# Designing a minibinder against a plant UBX domain

The site on this UBX domain-containing protein from flowering plants (Mesangiospermae) posed a problem of mixed charge. A helix rich in aspartate, serine and tyrosine lay beside a strand bearing arginines, so a binder had to meet acidic and basic groups on one largely polar surface.

Target sequence: MQKASVLIRFPTGERKERRFNSSTTITSLYDYVDSLDCLKAEKYSLVSNFPRVTYGPEKHSQTLEEAGLHPQASLFIEIEQ

Starting 75-residue minibinder: SSEYESYPVEVIVEFEDGEVAVYEPDDYYEDDREEAVRMAIARFARERGERADIRVDGDDYYYRGIRVRSVTIRR

Here is the predicted structure of the unmutated complex.
């Protein structure tokens, strides 16, 4: 089973890293971030850089493999306004 | 934390209001049961367009103030 190690950078400067199966979907990344309940009522998106990609609702059903977020990825949280 | 082999696992969270969340977590459920429960609740809330709003008090979980009645983890 291929794995993806995803580093997520929070607006507080905190970083969290978790391993996922590469076959899981972008939704699982959002489930993980939401499960921490640290953003309260803030709307946010997961974003990668170089190239810059915003993983909005239209991308949530993509697997990490399809999105190129394996074997490692670095994402950050962008609070929407 | 150790590498885990992927096992099919189902997390079933029953709330005291009668709602049931069913979730298939990715990988790490046995070393982090709280994470698995939190992710199940988060997925349930997202599907409903709601915030996760999770509180943990000892062995009890609350979702939007509603107490979790039971958690079943099946292989």
């Amino acid at each position: 089973m291929q794995k993806a190690s995803v580093l997520i950078r929070f607006p507080t400067g905190e970083r969290k890293e978790r391993r996922f199966n590469s076959s899981t979907t972008i939704t699982s990344l959002y489930d993980y971030v939401d499960s921490l309940d640290c953003l309260k009522a803030e709307k946010y998106s997961l974003v990668s850089n170089f190239p810059r990609v915003t993983y909005g609702p239209e991308k949530h059903s993509q697997t990490l493999e399809e999105a190129g977020l394996h074997p490692q990825a670095s994402l950050f949280i962008e609070i929407e306004q | 934390s150790s590498e885990y082999e992927s096992y099919p696992v189902e997390v079933i969270v029953e709330f005291e209001d009668g709602e049931v969340a069913v979730y298939e977590p990715d990988d790490y459920y046995e070393d982090d049961r709280e994470e698995a429960v939190r992710m199940a609740i988060a997925r349930f809330a997202r599907e409903r367009g709601e915030r996760a709003d999770i509180r943990v008090d000892g062995d009890d979980y609350y979702y939007r103030g509603i107490r979790v009645r039971s958690v079943t983890i099946r292989r």

In the starting model, the binder's first helix lay against the target's helix, reaching Asp31, Asp34 and Ser35 there and Arg18 on the neighboring strand. Each mutant was made from the running best and compared with it. All structures and effects were computed, and none was measured by experiment.

## 1. E14R

The E14R swap was predicted to weaken binding. It reversed a charge on the binder's first strand, where neither glutamate nor arginine held a lasting contact with the target. The contacts did not explain the loss, and the starting design remained the running best.

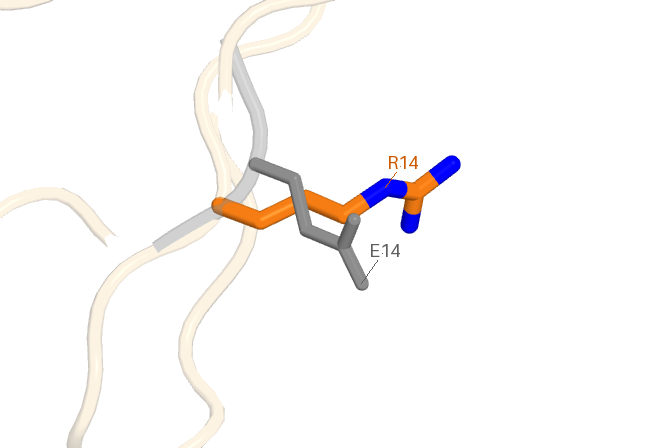
E14R, with no target residue near enough to draw; close-ups show the old side chain in gray, the new one in orange and target residues in blue. Dashes in these pictures mark polar contacts in a single prediction; the discussion ignores those that don't recur across predictions.

## 2. E35W

Modelled binding weakened sharply with E35W. Glu35, on the binder's first helix, had rested against target Arg18 and formed a salt bridge with it. Tryptophan lay against target Arg18 and Tyr32 but had no charge to offer. Its added surface, even with a new hydrogen bond from binder Asp27 to target Asn21, apparently could not replace the ion pair, and Glu35 stayed.

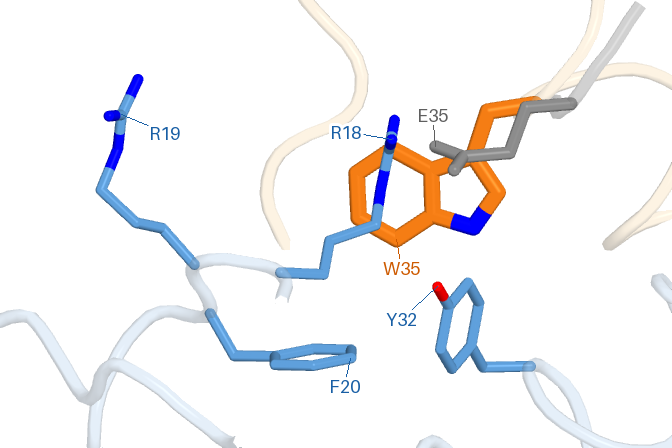
E35W beside target Arg18, Arg19, Phe20 and Tyr32.

## 3. R38A and R46E

Together, R38A and R46E were predicted to weaken binding greatly, and the mutant could not be placed reliably on the target. In the starting helix, binder Arg38 had hydrogen-bonded to the backbone of target Ser35. Binder Arg46 had bonded to the backbone of target Tyr30 and formed salt bridges with Asp31 and Asp34. Alanine cannot donate a side-chain hydrogen bond, and glutamate would repel the aspartates, but this pairing could not apportion the damage. Neither swap was kept.

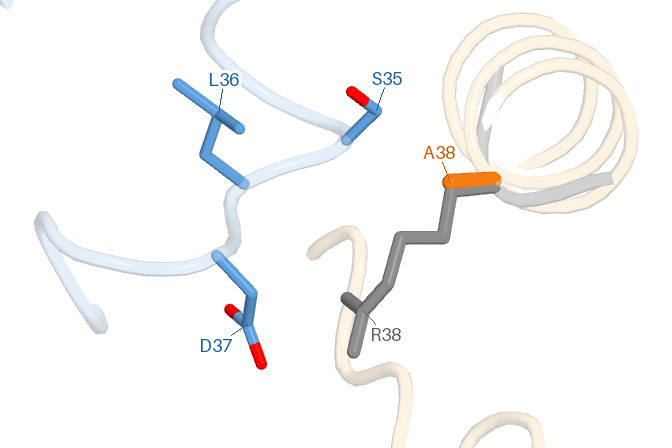
R38A near target Ser35, Leu36 and Asp37, with the mutant laid onto the earlier design's pose.

## 4. Y4Q and R43K

Combining Y4Q with R43K was predicted to strengthen binding, and this mutant became the running best. Binder position 4, in the N-terminal loop, made no consistent target contact with either residue. On the helix, lysine only grazed target Asp31, where Arg43 had formed a salt bridge, while binder Ala52 came to rest against target Asp34. These shifts did not clearly explain the gain, and neither swap could be credited alone.

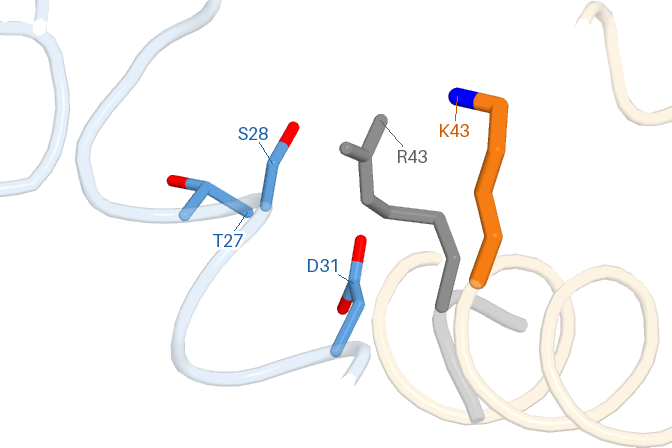
R43K near target Thr27, Ser28 and Asp31.

## 5. D26S and D27N

The loop swaps D26S and D27N weakened predicted binding and were dropped. In the running best, binder Asp26 had hydrogen-bonded to target Asn21 and Thr24, which serine hardly reached. Binder Asp27 had formed a salt bridge with target Arg18 and touched Arg19 and Phe20, whereas asparagine kept only the Phe20 contact. Binder Arg46 also fit less closely against target Asp31. Either lost carboxylate could have been responsible.

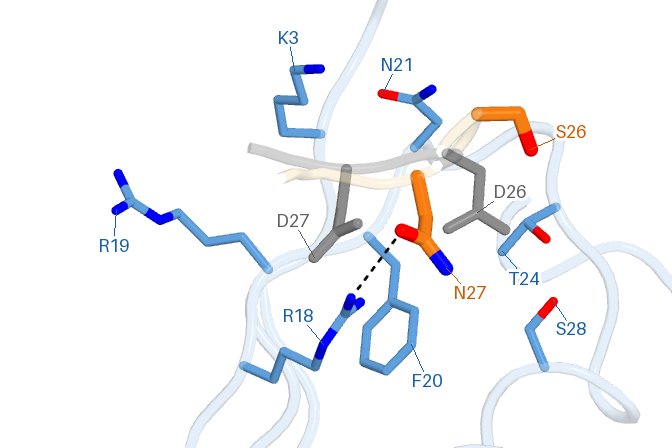
D26S and D27N near target Arg18, Arg19, Phe20, Asn21 and Thr24.

## 6. E10T

With E10T, binding was predicted to strengthen, giving a new running best. Neither residue at this first-strand position engaged the target. Elsewhere, binder Ser6, Asp26 and Asp27 gained hydrogen bonds to target Lys3, Asn21 and Arg18, respectively, while binder Arg46 and Ala52 lost close contact with target Asp31 and Asp34. Threonine is well suited to strands and may have helped position the binder's loops, but any such effect was indirect.

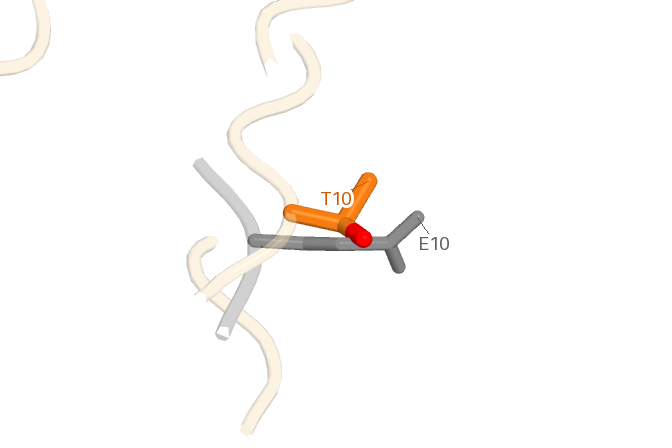
E10T, with no target residue close enough to appear.

## 7. R38A

On its own, R38A was predicted to weaken binding, so Arg38 stayed. Alanine still touched target Ser35 but lost the hydrogen bond to its backbone, and renewed contact between binder Arg46 and target Asp31 did not compensate. Backbone carbonyls near the end of a helix often lack partners, which may explain the value of a long hydrogen-bond donor here.

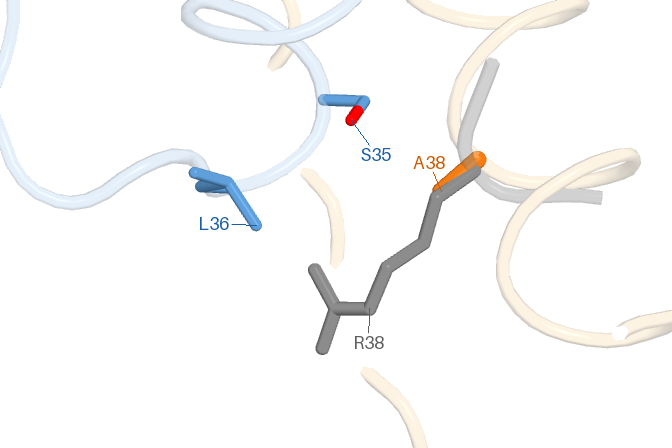
R38A beside target Ser35 and Leu36.

## 8. K43R

Restoring arginine with K43R strengthened predicted binding, and the mutant took over as the running best. Where lysine had only brushed target Asp31, arginine lay against it and formed a salt bridge. Binder Tyr23 also gained a hydrogen bond and close contact with that aspartate. Binder Asp26 lost its bond to target Asn21, and binder Ala42 its contact with Asp31.

Firmer engagement of target Asp31 plausibly accounted for the gain. In hindsight, Y4Q was the likelier source of the improvement in mutant 4, although it was never tested alone.

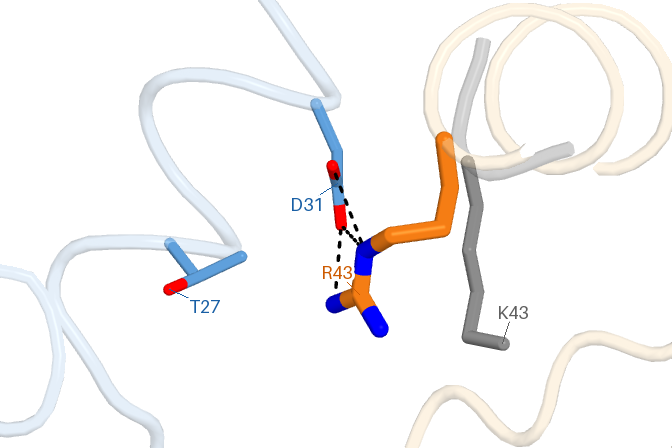
K43R beside target Thr27 and Asp31.

## 9. D27N and R46H

Pairing D27N with R46H was predicted to weaken binding, and neither was retained. Binder Asn27 hydrogen-bonded to target Arg18 but could not keep the salt bridge. Binder His46, shorter than arginine and mostly neutral, lost hold of target Tyr30, Asp31 and Asp34. New contacts from binder Asp26 to target Thr24 and from binder Glu35 to target Tyr32 did not make up the difference. Both swaps removed charge pairing, so either could have contributed.

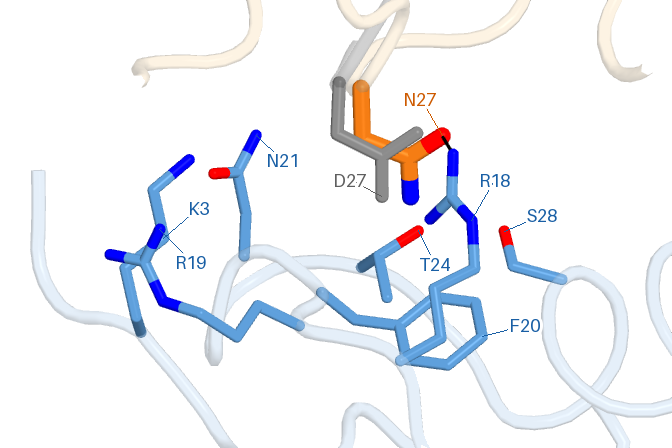
D27N near target Arg18, Arg19, Phe20 and Asn21.

## 10. R38Q and R46N

A large weakening of binding was predicted for R38Q with R46N, leaving the running best unchanged. Binder Gln38 touched target Ser35 without bonding to its backbone, and binder Asn46 no longer engaged the target. Binder Tyr23 also let go of target Asp31, as did binder Arg51 of target Lys40. The neutral amides seemed to lack the reach or charge of the arginines, though their separate costs were unresolved.

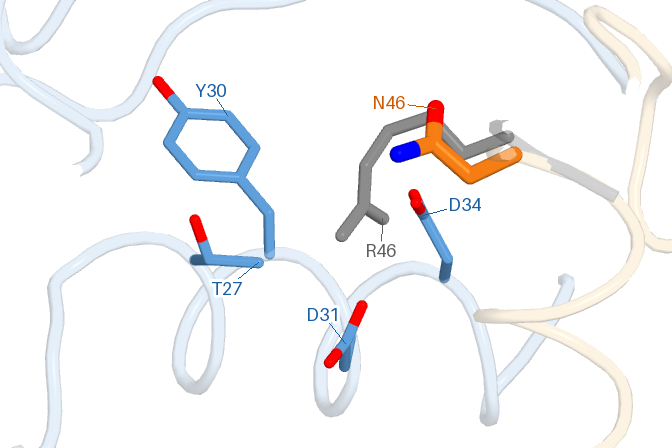
R46N near target Thr27, Tyr30, Asp31 and Asp34.

## 11. R46E

R46E alone was predicted to weaken binding severely and was rejected. Glutamate lost the contact with target Tyr30 and the salt bridges to Asp31 and Asp34, and binder Tyr23 sat less closely against Asp31. An acid facing these aspartates probably turned attraction into repulsion. This swap may therefore have caused much of the loss in mutant 3.

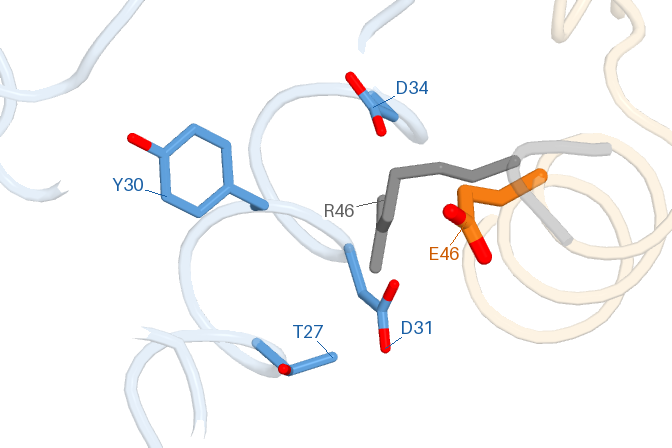
R46E facing target Tyr30, Asp31 and Asp34.

## 12. E35Y

The E35Y mutant was predicted to bind more weakly, so glutamate remained. Tyrosine touched target Arg18 and Tyr32 and replaced the salt bridge to Arg18 with a hydrogen bond. Binder Asp32 picked up a salt bridge to that arginine, but binder Tyr23 lost target Asp31, among other shifts. Continued polar bonding to target Arg18 may explain why tyrosine cost less than tryptophan had, though the backgrounds differed.

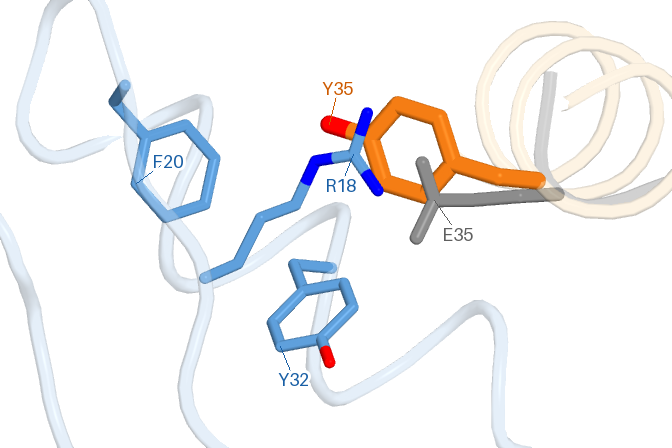
E35Y beside target Arg18, Phe20 and Tyr32.

## 13. D27N

Tested singly, D27N weakened modelled binding and was discarded. Binder Asp27 had held target Arg18 through a salt bridge and a backbone hydrogen bond, whereas asparagine bonded to the backbone of target Arg19. Binder Tyr29 lost its contacts with both target arginines, although binder Asp26 and Arg43 gained contacts with target Thr24 and Thr27. Since aspartate and asparagine are nearly the same shape, the charge probably helped seat this loop.

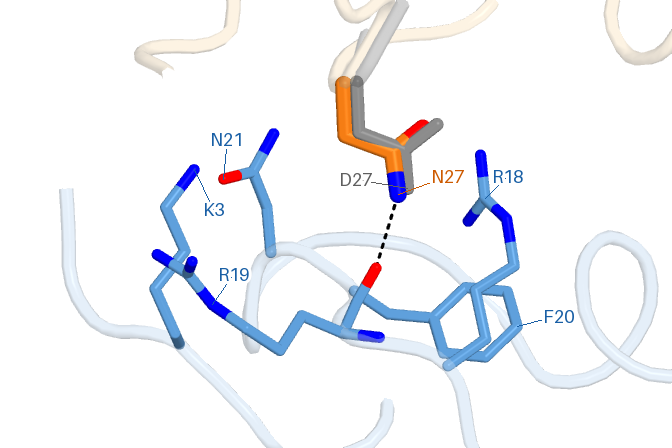
D27N alongside target Arg18, Arg19, Phe20 and Asn21.

## 14. E35Q and A42I

Predicted binding was far weaker with E35Q and A42I together, and neither was carried forward. Binder Gln35 left target Arg18 and rested against Tyr32. Binder Ile42 kept alanine's contacts with target Asp34 and Ser35 and added Asp31, which binder Tyr23 no longer held. The lost salt bridge fit the earlier results at binder position 35. Isoleucine may also have crowded the two helices, but its effect was not isolated.

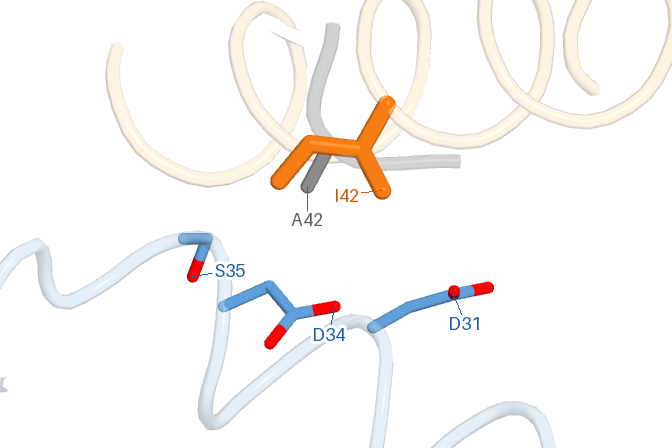
A42I against target Asp31, Asp34 and Ser35.

## 15. I54L

I54L left predicted binding essentially unchanged, and the running best kept isoleucine. On the binder's third strand, both residues touched target Ser35 and made a backbone hydrogen bond to Asp37. Leucine added contact with target Asp37, while binder Arg51 lost contact with target Lys40. A bond made by the main chain can survive a conservative swap, which probably explains the tolerance.

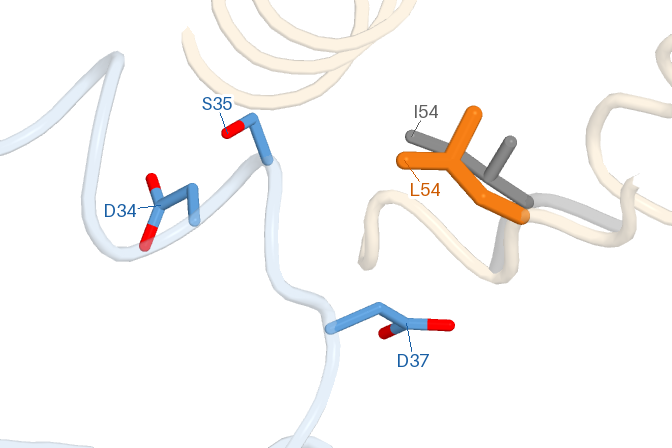
I54L near target Asp34, Ser35 and Asp37.

## 16. R38Y

Binding was predicted to weaken with R38Y, which was not adopted. Like alanine and glutamine, tyrosine touched target Ser35 without hydrogen-bonding to its backbone. Binder Ile54 also lost its backbone bond to target Asp37, and binder Arg51 its contact with target Lys40. Bulk was apparently no substitute for arginine's well-placed donor group.

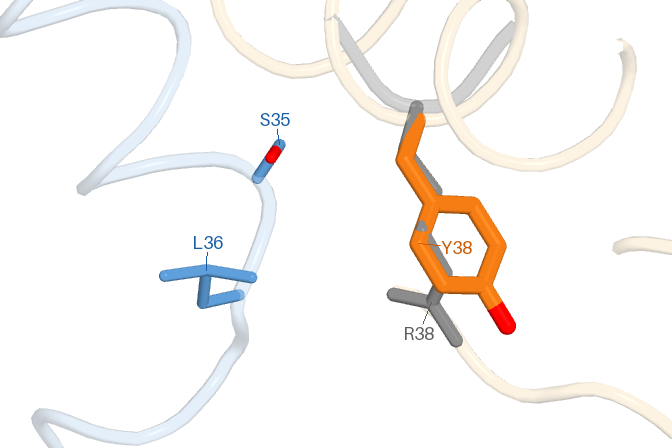
R38Y beside target Ser35 and Leu36.

## 17. R43N

The R43N swap made no appreciable difference to predicted binding, so the running best stood. Asparagine stayed against target Asp31 and exchanged the salt bridge for a hydrogen bond. Given that lysine had been charged yet scarcely touched that aspartate, a well-formed polar contact seemed to matter more here than positive charge.

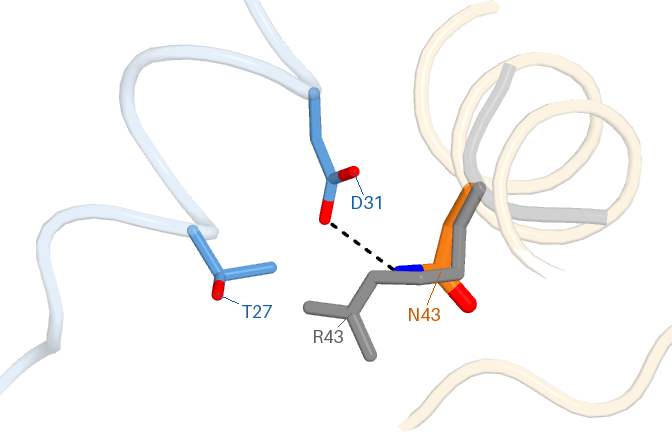
R43N beside target Thr27 and Asp31.

## The best design

Mutant 8 was the best overall, with a confidently modelled interface and much stronger predicted binding than the starting design.

Final sequence: SSEQESYPVTVIVEFEDGEVAVYEPDDYYEDDREEAVRMAIARFARERGERADIRVDGDDYYYRGIRVRSVTIRR

It differed from the start only by Y4Q and E10T, since position 43 had returned to arginine. In its model, binder Gln4 made a backbone hydrogen bond to target Arg19, a contact not seen when the swap was introduced. Thr10 remained outside the interface.

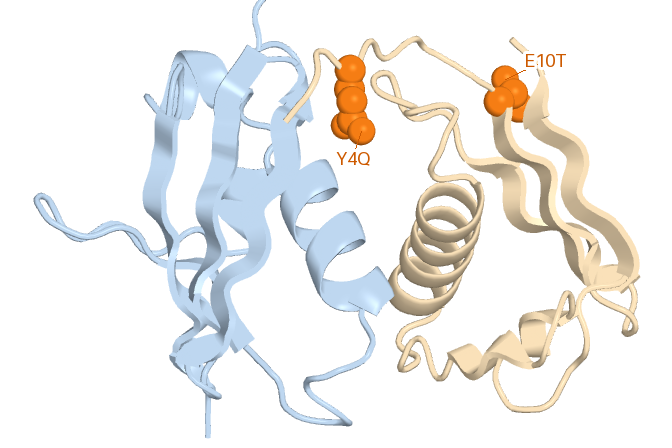
The final complex, with the target in pale blue, the binder in pale orange and the side chains that differ from the start as orange spheres.

## What this target wants from a binder

The predictions favored matching charge on both halves of the site. Against the target's helix, binder position 46 did best with an arginine spanning Asp31 and Asp34, and position 38 with an arginine bonding to the Ser35 backbone. Binder position 43 needed a good polar partner for target Asp31, either arginine or asparagine. On the strand side, target Arg18 favored carboxylates at binder positions 27 and 35.

Binder Tyr23, Tyr29, Met39, Ala42 and Arg51 filled out the interface but were never varied alone, and position 54 accepted isoleucine or leucine. The predictions argued most strongly against an acid at binder position 46 and tryptophan at 35. They also disfavored tyrosine at 35, asparagine at 27, lysine at 43, and alanine or tyrosine at 38. Positions away from the target were worth varying too, since swaps there moved predicted binding in both directions.